# Reading the interface between a minibinder and a MarR-type protein

The surface covered by the binder was mostly helical, with a hydrophobic patch of methionine, phenylalanine and valine side chains bordered by arginines and glutamates. It belonged to an HTH marR-type domain-containing protein from Actinomycetes.

Target sequence: MGDDGNTREELVRLTQLLVVEGTKVMAAFAALHGLHQTDVEALTRVMVAQERGEPLTAGALAEELGLTSGAITAVVDRLERAGHVSRVRDGADRRKVLLHFSTEGRALAQEFFVPYGERSHAAMDRFTPEELEVARRYLEAAGAGMAAHRQWLGRRDAGAPAARPGPATRA

Starting binder, 65 residues: RRRSARARELLRELLDVLDDERRFLRRQHRRAIADGDADRARRVQAAIGQVHNQMFMSYFYYSSQ

Backbone model:
Amino acid sequence: MGDDGNTREELVRLTQLLVVEGTKVMAAFAALHGLHQTDVEALTRVMVAQERGEPLTAGALAEELGLTSGAITAVVDRLERAGHVSRVRDGADRRKVLLHFSTEGRALAQEFFVPYGERSHAAMDRFTPEELEVARRYLEAAGAGMAAHRQWLGRRDAGAPAARPGPATRA
Amino acid sequence: RRRSARARELLRELLDVLDDERRFLRRQHRRAIADGDADRARRVQAAIGQVHNQMFMSYFYYSSQ
């Protein structure tokens, strides 16, 4: 199978459709659990901080999201009522309340996303390791091209003279 | 069923990239607000939301073991 214009056009289309499908998966999760976009953002920050061993206070979370103390309280209360987040008092400073992604919330997310991951891996079973390596190189090149273009546009917005577009480099 | 050490490394690298993008977008959001450009501020906020969505999905894709 040679390189023809049909294959190139299909790759462009399919790359864009992957972005769309990923958005739909997350929207389905949020809808299933009655989550607003701000709720997902808060939950994500809590989860990432916990993964890094640095759980957040509500105040630190408000700062990361650019929200007022009242707005973050409403978000955290909603997440706690839904069983996604727990408030845990610090043992050393009882006035310090840390936010944890709850065991129950984690289990619910895993029930949704584990089958998603299994489908993704199963889709790769029909390809040889060599074919997957080609796909990996394509995705890397496409992503680098997008990043280079965005960086080029950002220089124009900052008032710097426009530079000629060039390939992205990682080195 | 368990992810390899490689999968955990890829997750960390991906989350770091997404966090860098989040910080960049927050700077752009602050600029839009300072410029009084409500439409741009809304668009940038939506992009920040999409970054968080990707972080959430990526976490469970790589660490759901």

The binder's first helix met mainly charged target residues, including Arg45, Arg52 and Arg150. Its second helix lay across the hydrophobic patch around target Met26, Met47 and Phe113.

All structures were computed, and every binding outcome was a prediction from the modelled interface, not a measurement. Each mutant was built from, and compared with, the best design so far. Replacements always refer to the binder.

## 1. L15E and Y61R

With L15E and Y61R, predicted affinity fell sharply. Binder Tyr61 had packed against target Tyr116, Gly117, Ser120 and His121, hydrogen bonding to the last, while binder Leu15 only grazed target Arg52. The mutant could not be placed reliably. Trading a flat ring for a flexible, charged chain was a plausible cause.

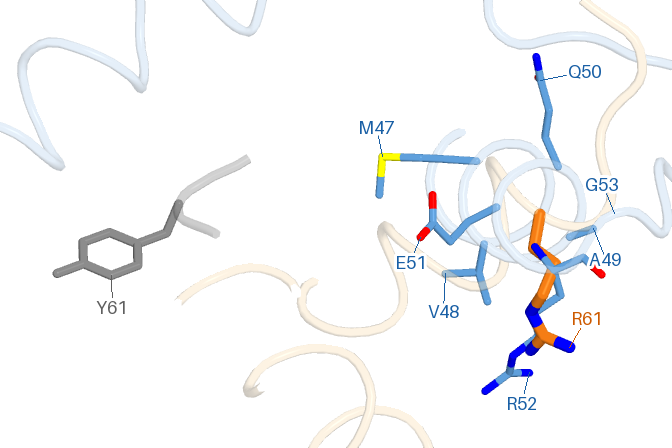
Y61R near target Met47 to Gly53, with the mutant laid onto the earlier pose (old side chain gray, new one orange, target residues blue). Throughout, dashed lines are the polar contacts of just the one model drawn; some don't hold up in repeat predictions, and the text doesn't count them.

## 2. R3L and Y59H

R3L with Y59H greatly reduced predicted binding. Binder position 3 made no lasting contact in either form. Binder Tyr59 had packed on target Met47 and Glu51 and hydrogen bonded to Arg106. Histidine kept Met47 and hydrogen bonded to Glu51, but lost Arg106, perhaps because its smaller ring had too little reach.

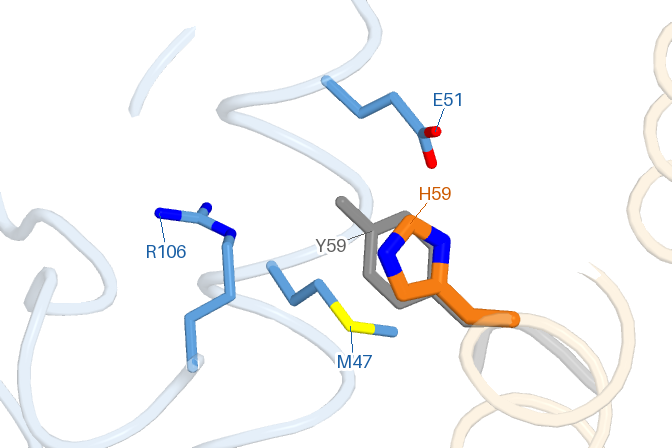
Y59H with target Met47, Glu51 and Arg106.

## 3. E21Q, Y59N and F60K

The calculation strongly disfavored E21Q, Y59N and F60K together, and gave no dependable pose. Binder Glu21 had formed a salt bridge with target Arg150, which neutral glutamine cannot do. Binder Phe60 had rested among target Met47, Phe101, Ala109, Phe113 and their neighbors, probably a poor home for lysine's charge. The ring at binder position 59 was gone too.

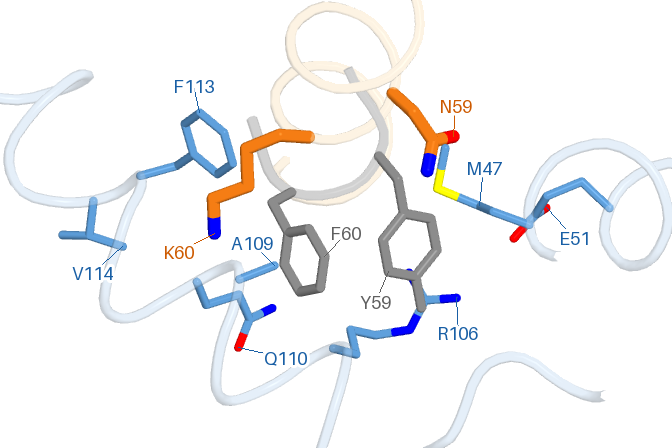
F60K and Y59N with target Met47, Glu51, Arg106 and Phe113.

## 4. D19E, Q28R and M57F

The modelled interaction became much weaker with D19E, Q28R and M57F. Binder Met57 had touched target Gly22, Val25, Met26, Phe113 and Tyr116. Phenylalanine kept only the aromatic partners, suggesting that a rigid ring fitted less well than a flexible chain. Binder Glu19 retained the salt bridge to target Arg45 but not Arg52, and a new one from binder Arg28 to target Asp157 did not compensate.

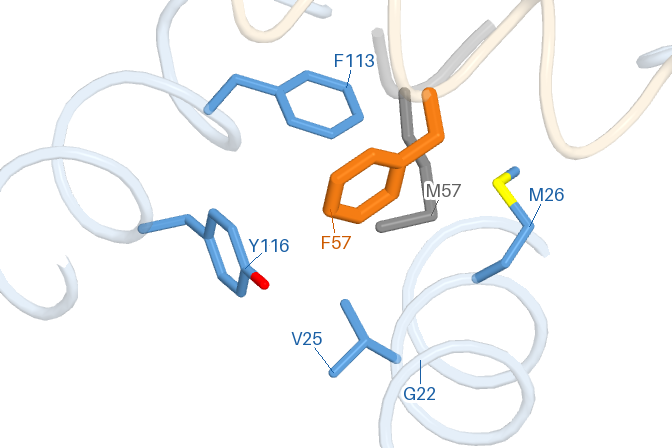
M57F with target Gly22, Val25, Met26, Phe113 and Tyr116.

## 5. H52D, N53A and Y61F

Predicted affinity fell with H52D, N53A and Y61F. Binder Asp52 gained a salt bridge to target Arg45, but Ala53 lost the hydrogen bond to target Gln37. Binder Phe61, lacking tyrosine's hydroxyl, lost the one to target His121. These losses may have outweighed the gain.

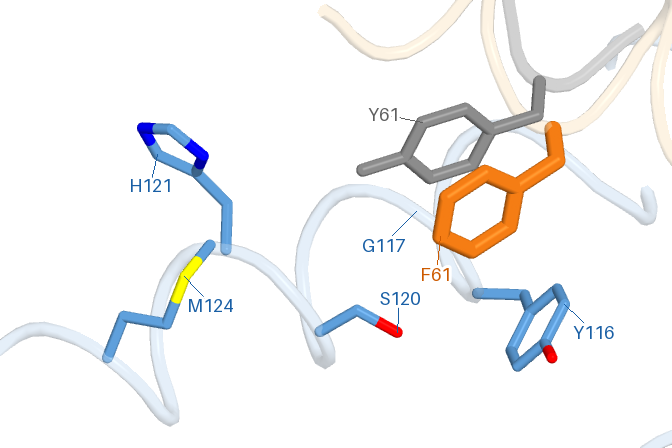
Y61F with target Tyr116, Gly117, Ser120 and His121.

## 6. Q45R, F60M and S63D

Predicted binding was improved by Q45R, F60M and S63D. Binder Gln45 had only brushed target Glu41, whereas arginine formed a salt bridge with it. Binder Ser63 had no regular partner, but aspartate paired with target Arg106 and hydrogen bonded to Gln110. Binder Met60 kept much of phenylalanine's packing, including target Met47 and Phe113.

Complementary charges beside a preserved hydrophobic core offered a likely explanation, although no replacement was tested alone. All three were carried forward in the new best design so far.

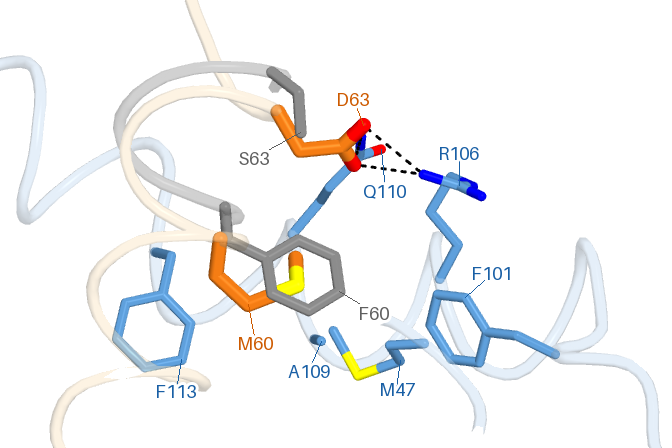
F60M and S63D with target Met47, Phe101, Arg106, Gln110 and Phe113.

## 7. E21M and F56L

E21M plus F56L was computed to be highly unfavorable, leaving the binder's position uncertain. Binder Phe56 had nestled among target Met26, Phe29, Leu43, Met47 and Phe113, a pocket that leucine might underfill. Methionine at binder position 21 also removed the charge that paired with target Arg150.

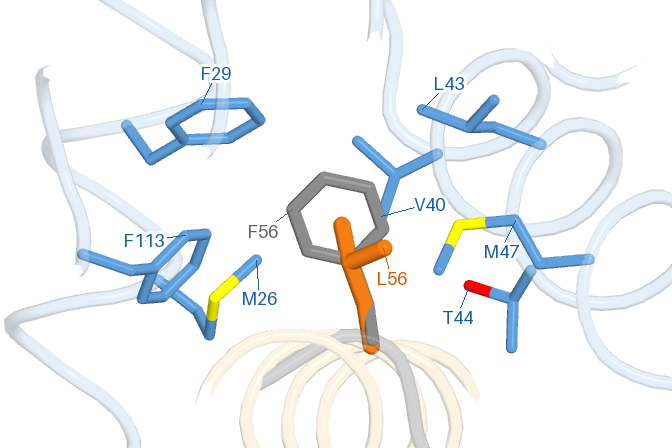
F56L with target Met26, Phe29, Leu43, Met47 and Phe113.

## 8. D19E and H52D

D19E and H52D weakened the modelled interaction. This time binder Glu19 kept its salt bridges to target Arg45 and Arg52. Binder Asp52 again paired with target Arg45, but also sat close to the negative target Glu41, against which histidine had simply packed. Repulsion may have contributed, as may packing lost by binder Met57 and Met60.

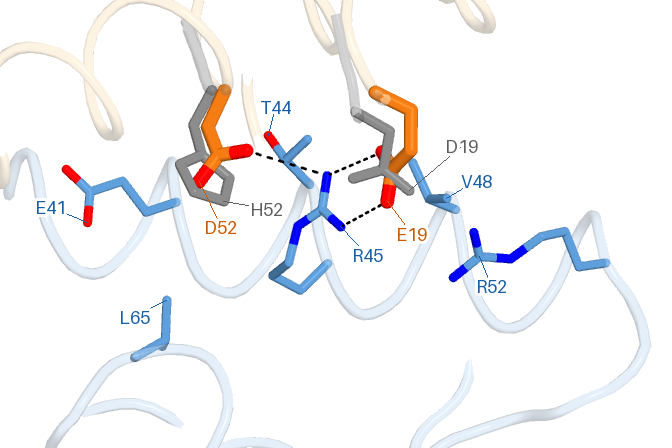
H52D and D19E with target Glu41, Thr44, Arg45 and Arg52.

## 9. Y59F and S64W

Y59F with S64W left predicted binding essentially unchanged. Binder Phe59 still packed on target Met47 and Glu51, and leaned on Arg106 instead of hydrogen bonding to it, suggesting that the ring mattered more than the hydroxyl. Binder Trp64 reached beyond target Val114 to Gly117, Glu118 and His121, without net benefit. Neither replacement was kept.

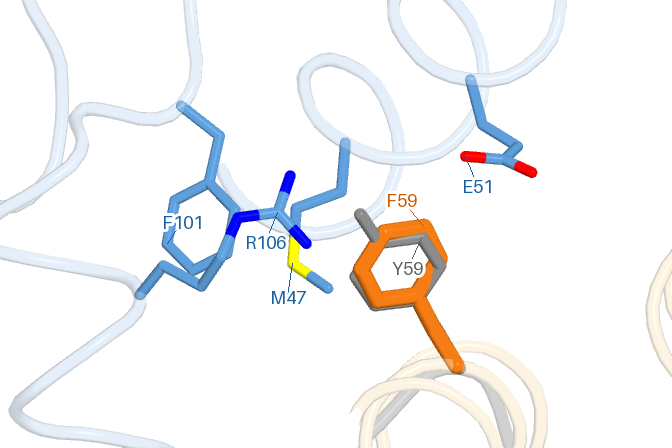
Y59F with target Met47, Glu51, Phe101 and Arg106.

## 10. R8S and L14T

With R8S and L14T, predicted affinity rose. Binder Arg8 had only skimmed target Glu51, and binder Leu14, like both new residues, had no consistent target partner. The contacts did not explain the gain. This mutant became the best design so far, carrying both replacements forward.

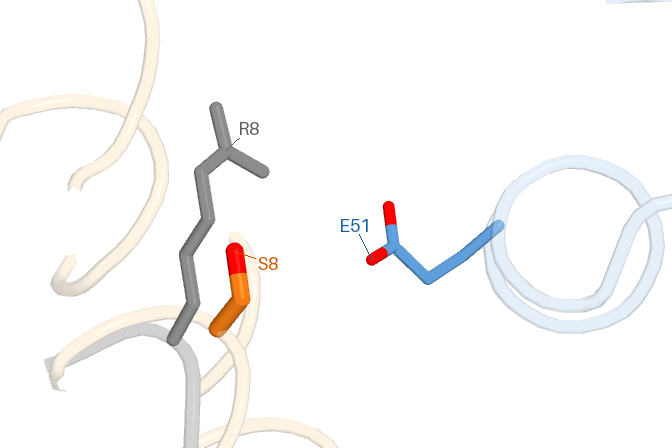
R8S with target Glu51.

## 11. R3A, L15P and R45M

R3A, L15P and R45M lowered predicted affinity steeply, and no trustworthy pose emerged. In the best design so far, binder Arg3 and Arg45 formed salt bridges with target Glu51 and Glu41, respectively, and binder Leu15 packed on target Val48. The mutant removed both charges and put proline, which cannot donate a backbone hydrogen bond, into a helix.

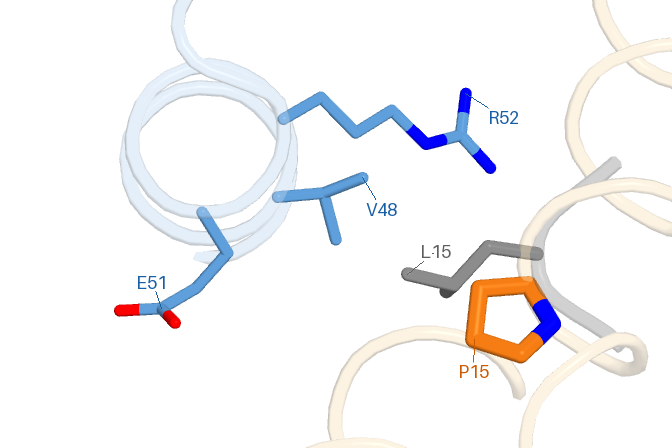
L15P with target Val48, Glu51 and Arg52.

## 12. M57K and Y59R

M57K and Y59R were heavily disfavored by the calculation, which found no convincing placement. Binder Met57 had lain against target Val25, Met26, Phe113 and Tyr116, where burying lysine would probably be costly. Arginine at binder position 59 may also have repelled target Arg106, tyrosine's hydrogen-bond partner.

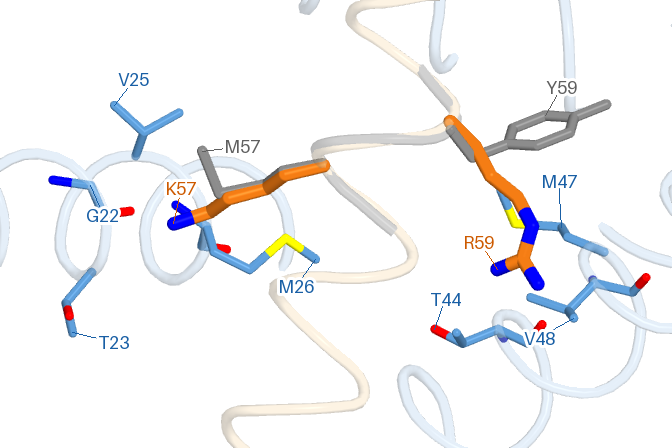
M57K and Y59R near target Val25, Met26, Thr44 and Met47, with the mutant laid onto the earlier pose.

## 13. L25I, Q54L and M55R

Predicted binding was far poorer with L25I, Q54L and M55R, and the pose was unreliable. Of the original binder residues, only Met55 had steadily touched the target, at Thr44 and Val48. Placing a charge on that small patch, near target Arg45, was the most obvious suspect.

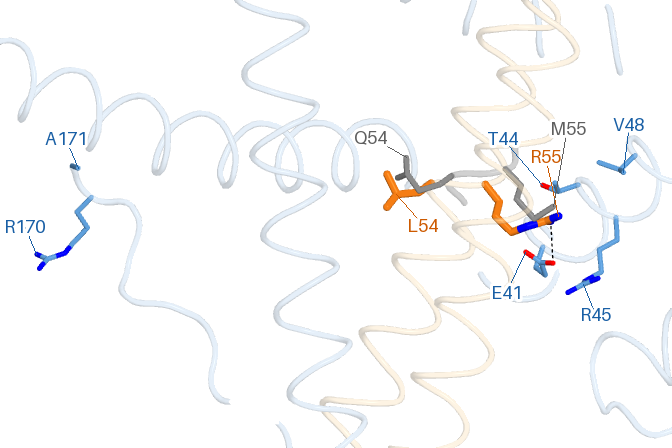
M55R and Q54L with target Glu41, Thr44, Arg45 and Val48.

## 14. Q50N, Y61K and D63N

Q50N, Y61K and D63N made the modelled interaction much weaker. Binder Lys61 packed on target Tyr116 and Gly117 but lost tyrosine's hydrogen bond to His121. Neutral binder Asn63 gave up the salt bridge to target Arg106, retaining a backbone hydrogen bond to Gln110. Both losses probably mattered more than binder position 50, which had only grazed target Thr23.

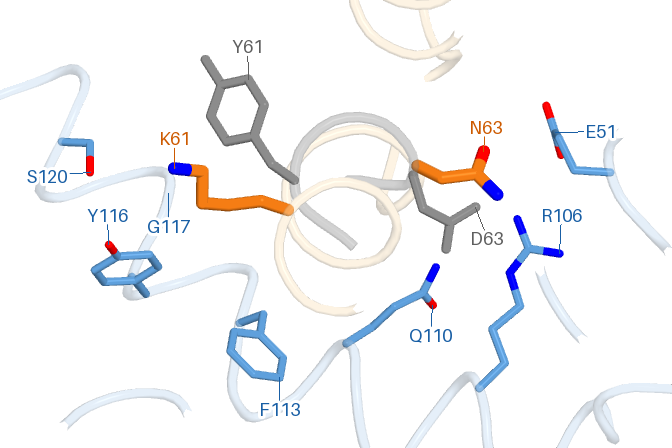
Y61K and D63N with target Arg106, Gln110, Tyr116 and Gly117.

## 15. M55Y and F56V

For M55Y with F56V, predicted affinity dropped a long way. Binder Tyr55 kept methionine's partners and added target Arg45. Binder Val56, however, touched only target Met26 and Thr44, losing Phe29, Leu43, Met47 and Phe113. The short side chain apparently could not fill the pocket, and binder Arg45 also lost its salt bridge to target Glu41.

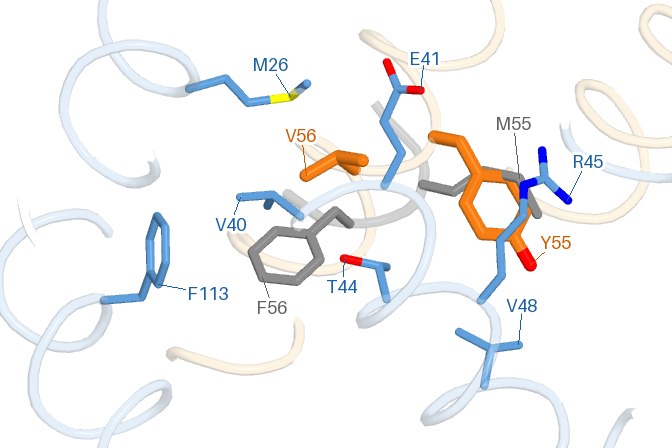
F56V and M55Y with target Met26, Thr44, Arg45, Val48 and Phe113.

## 16. F24R and S64N

Predicted affinity held about level with F24R and S64N. Binder Phe24 had scarcely reached target Arg150; arginine packed against it but brought like charges together. At binder position 64, asparagine touched target Gln110 instead of Val114. Both positions seemed tolerant, and neither replacement was kept.

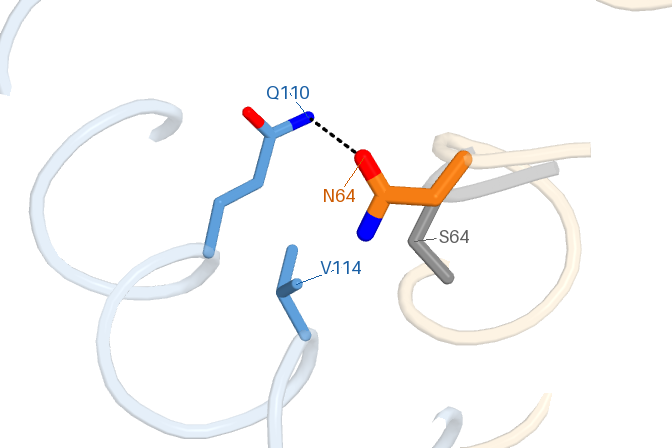
S64N with target Gln110 and Val114.

## 17. L15Q, E21G and Q54V

L15Q, E21G and Q54V were computed to be unfavorable. Binder Gln15 only brushed target Val48, on which leucine had packed, and binder Gly21 lost the salt bridge to target Arg150. Glycine may also have loosened the helix. Binder position 54 remained without a steady partner.

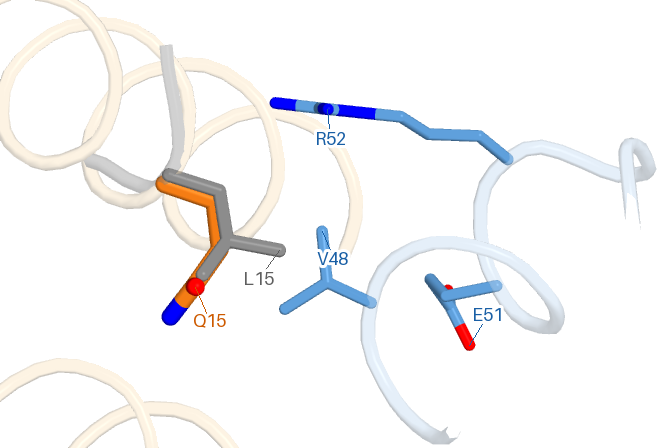
L15Q with target Val48, Glu51 and Arg52.

## 18. L18A, Y61R and D63N

Predicted binding was greatly reduced by L18A, Y61R and D63N. The binder shifted, with its Arg61 touching target Phe113 instead of Gly117 and His121, and its Phe56 losing target Phe113. Binder Asn63 made a hydrogen bond to target Arg106 in place of the salt bridge, while binder position 18 had no regular contact either way. The old residues at 61 and 63 may have helped hold the helix in place.

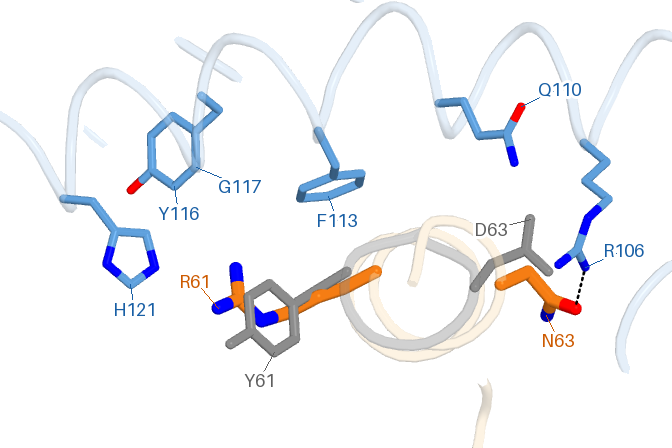
D63N and Y61R with target Arg106, Gln110, Phe113, Gly117 and His121.

## The resulting design

The best design overall was mutant 10, which combined R8S and L14T with Q45R, F60M and S63D. Its interface was modelled with confidence, and its predicted binding was far stronger than that of the start.

Final binder: RRRSARASELLRETLDVLDDERRFLRRQHRRAIADGDADRARRVRAAIGQVHNQMFMSYMYYDSQ

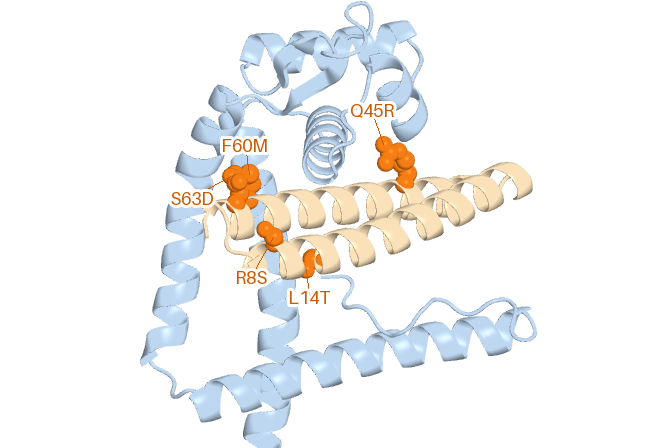
The final complex, with the target pale blue, the binder pale orange and side chains differing from the start as orange spheres.

## What the predictions favored

Because replacements always came in groups, preferences at single positions remained inferences. The predictions favored a hydrophobic core on the binder's second helix: a large ring at 56 for the pocket lined by target Phe29, Met47 and Phe113, and flexible methionines at 55, 57 and 60. Binder position 59 suited tyrosine or phenylalanine, and 61 suited tyrosine, which reached target His121. Binder His52 and Asn53 supplied polar contacts alongside, and Leu15 covered target Val48.

Around this core, the calculation favored complementary charges. Binder Asp16 and Asp19 faced target Arg52, with Asp19 also reaching target Arg45. Binder Glu21 met target Arg150, binder Asp63 met target Arg106, and binder Arg45 met target Glu41. Binder positions 24 and 64 appeared forgiving.

The changes to avoid, judging from the predictions, were positive charges at binder positions 55, 57, 59, 60 and 61, smaller side chains at 56, aspartate at 52, proline in the first helix, and loss of the acids at 21 and 63.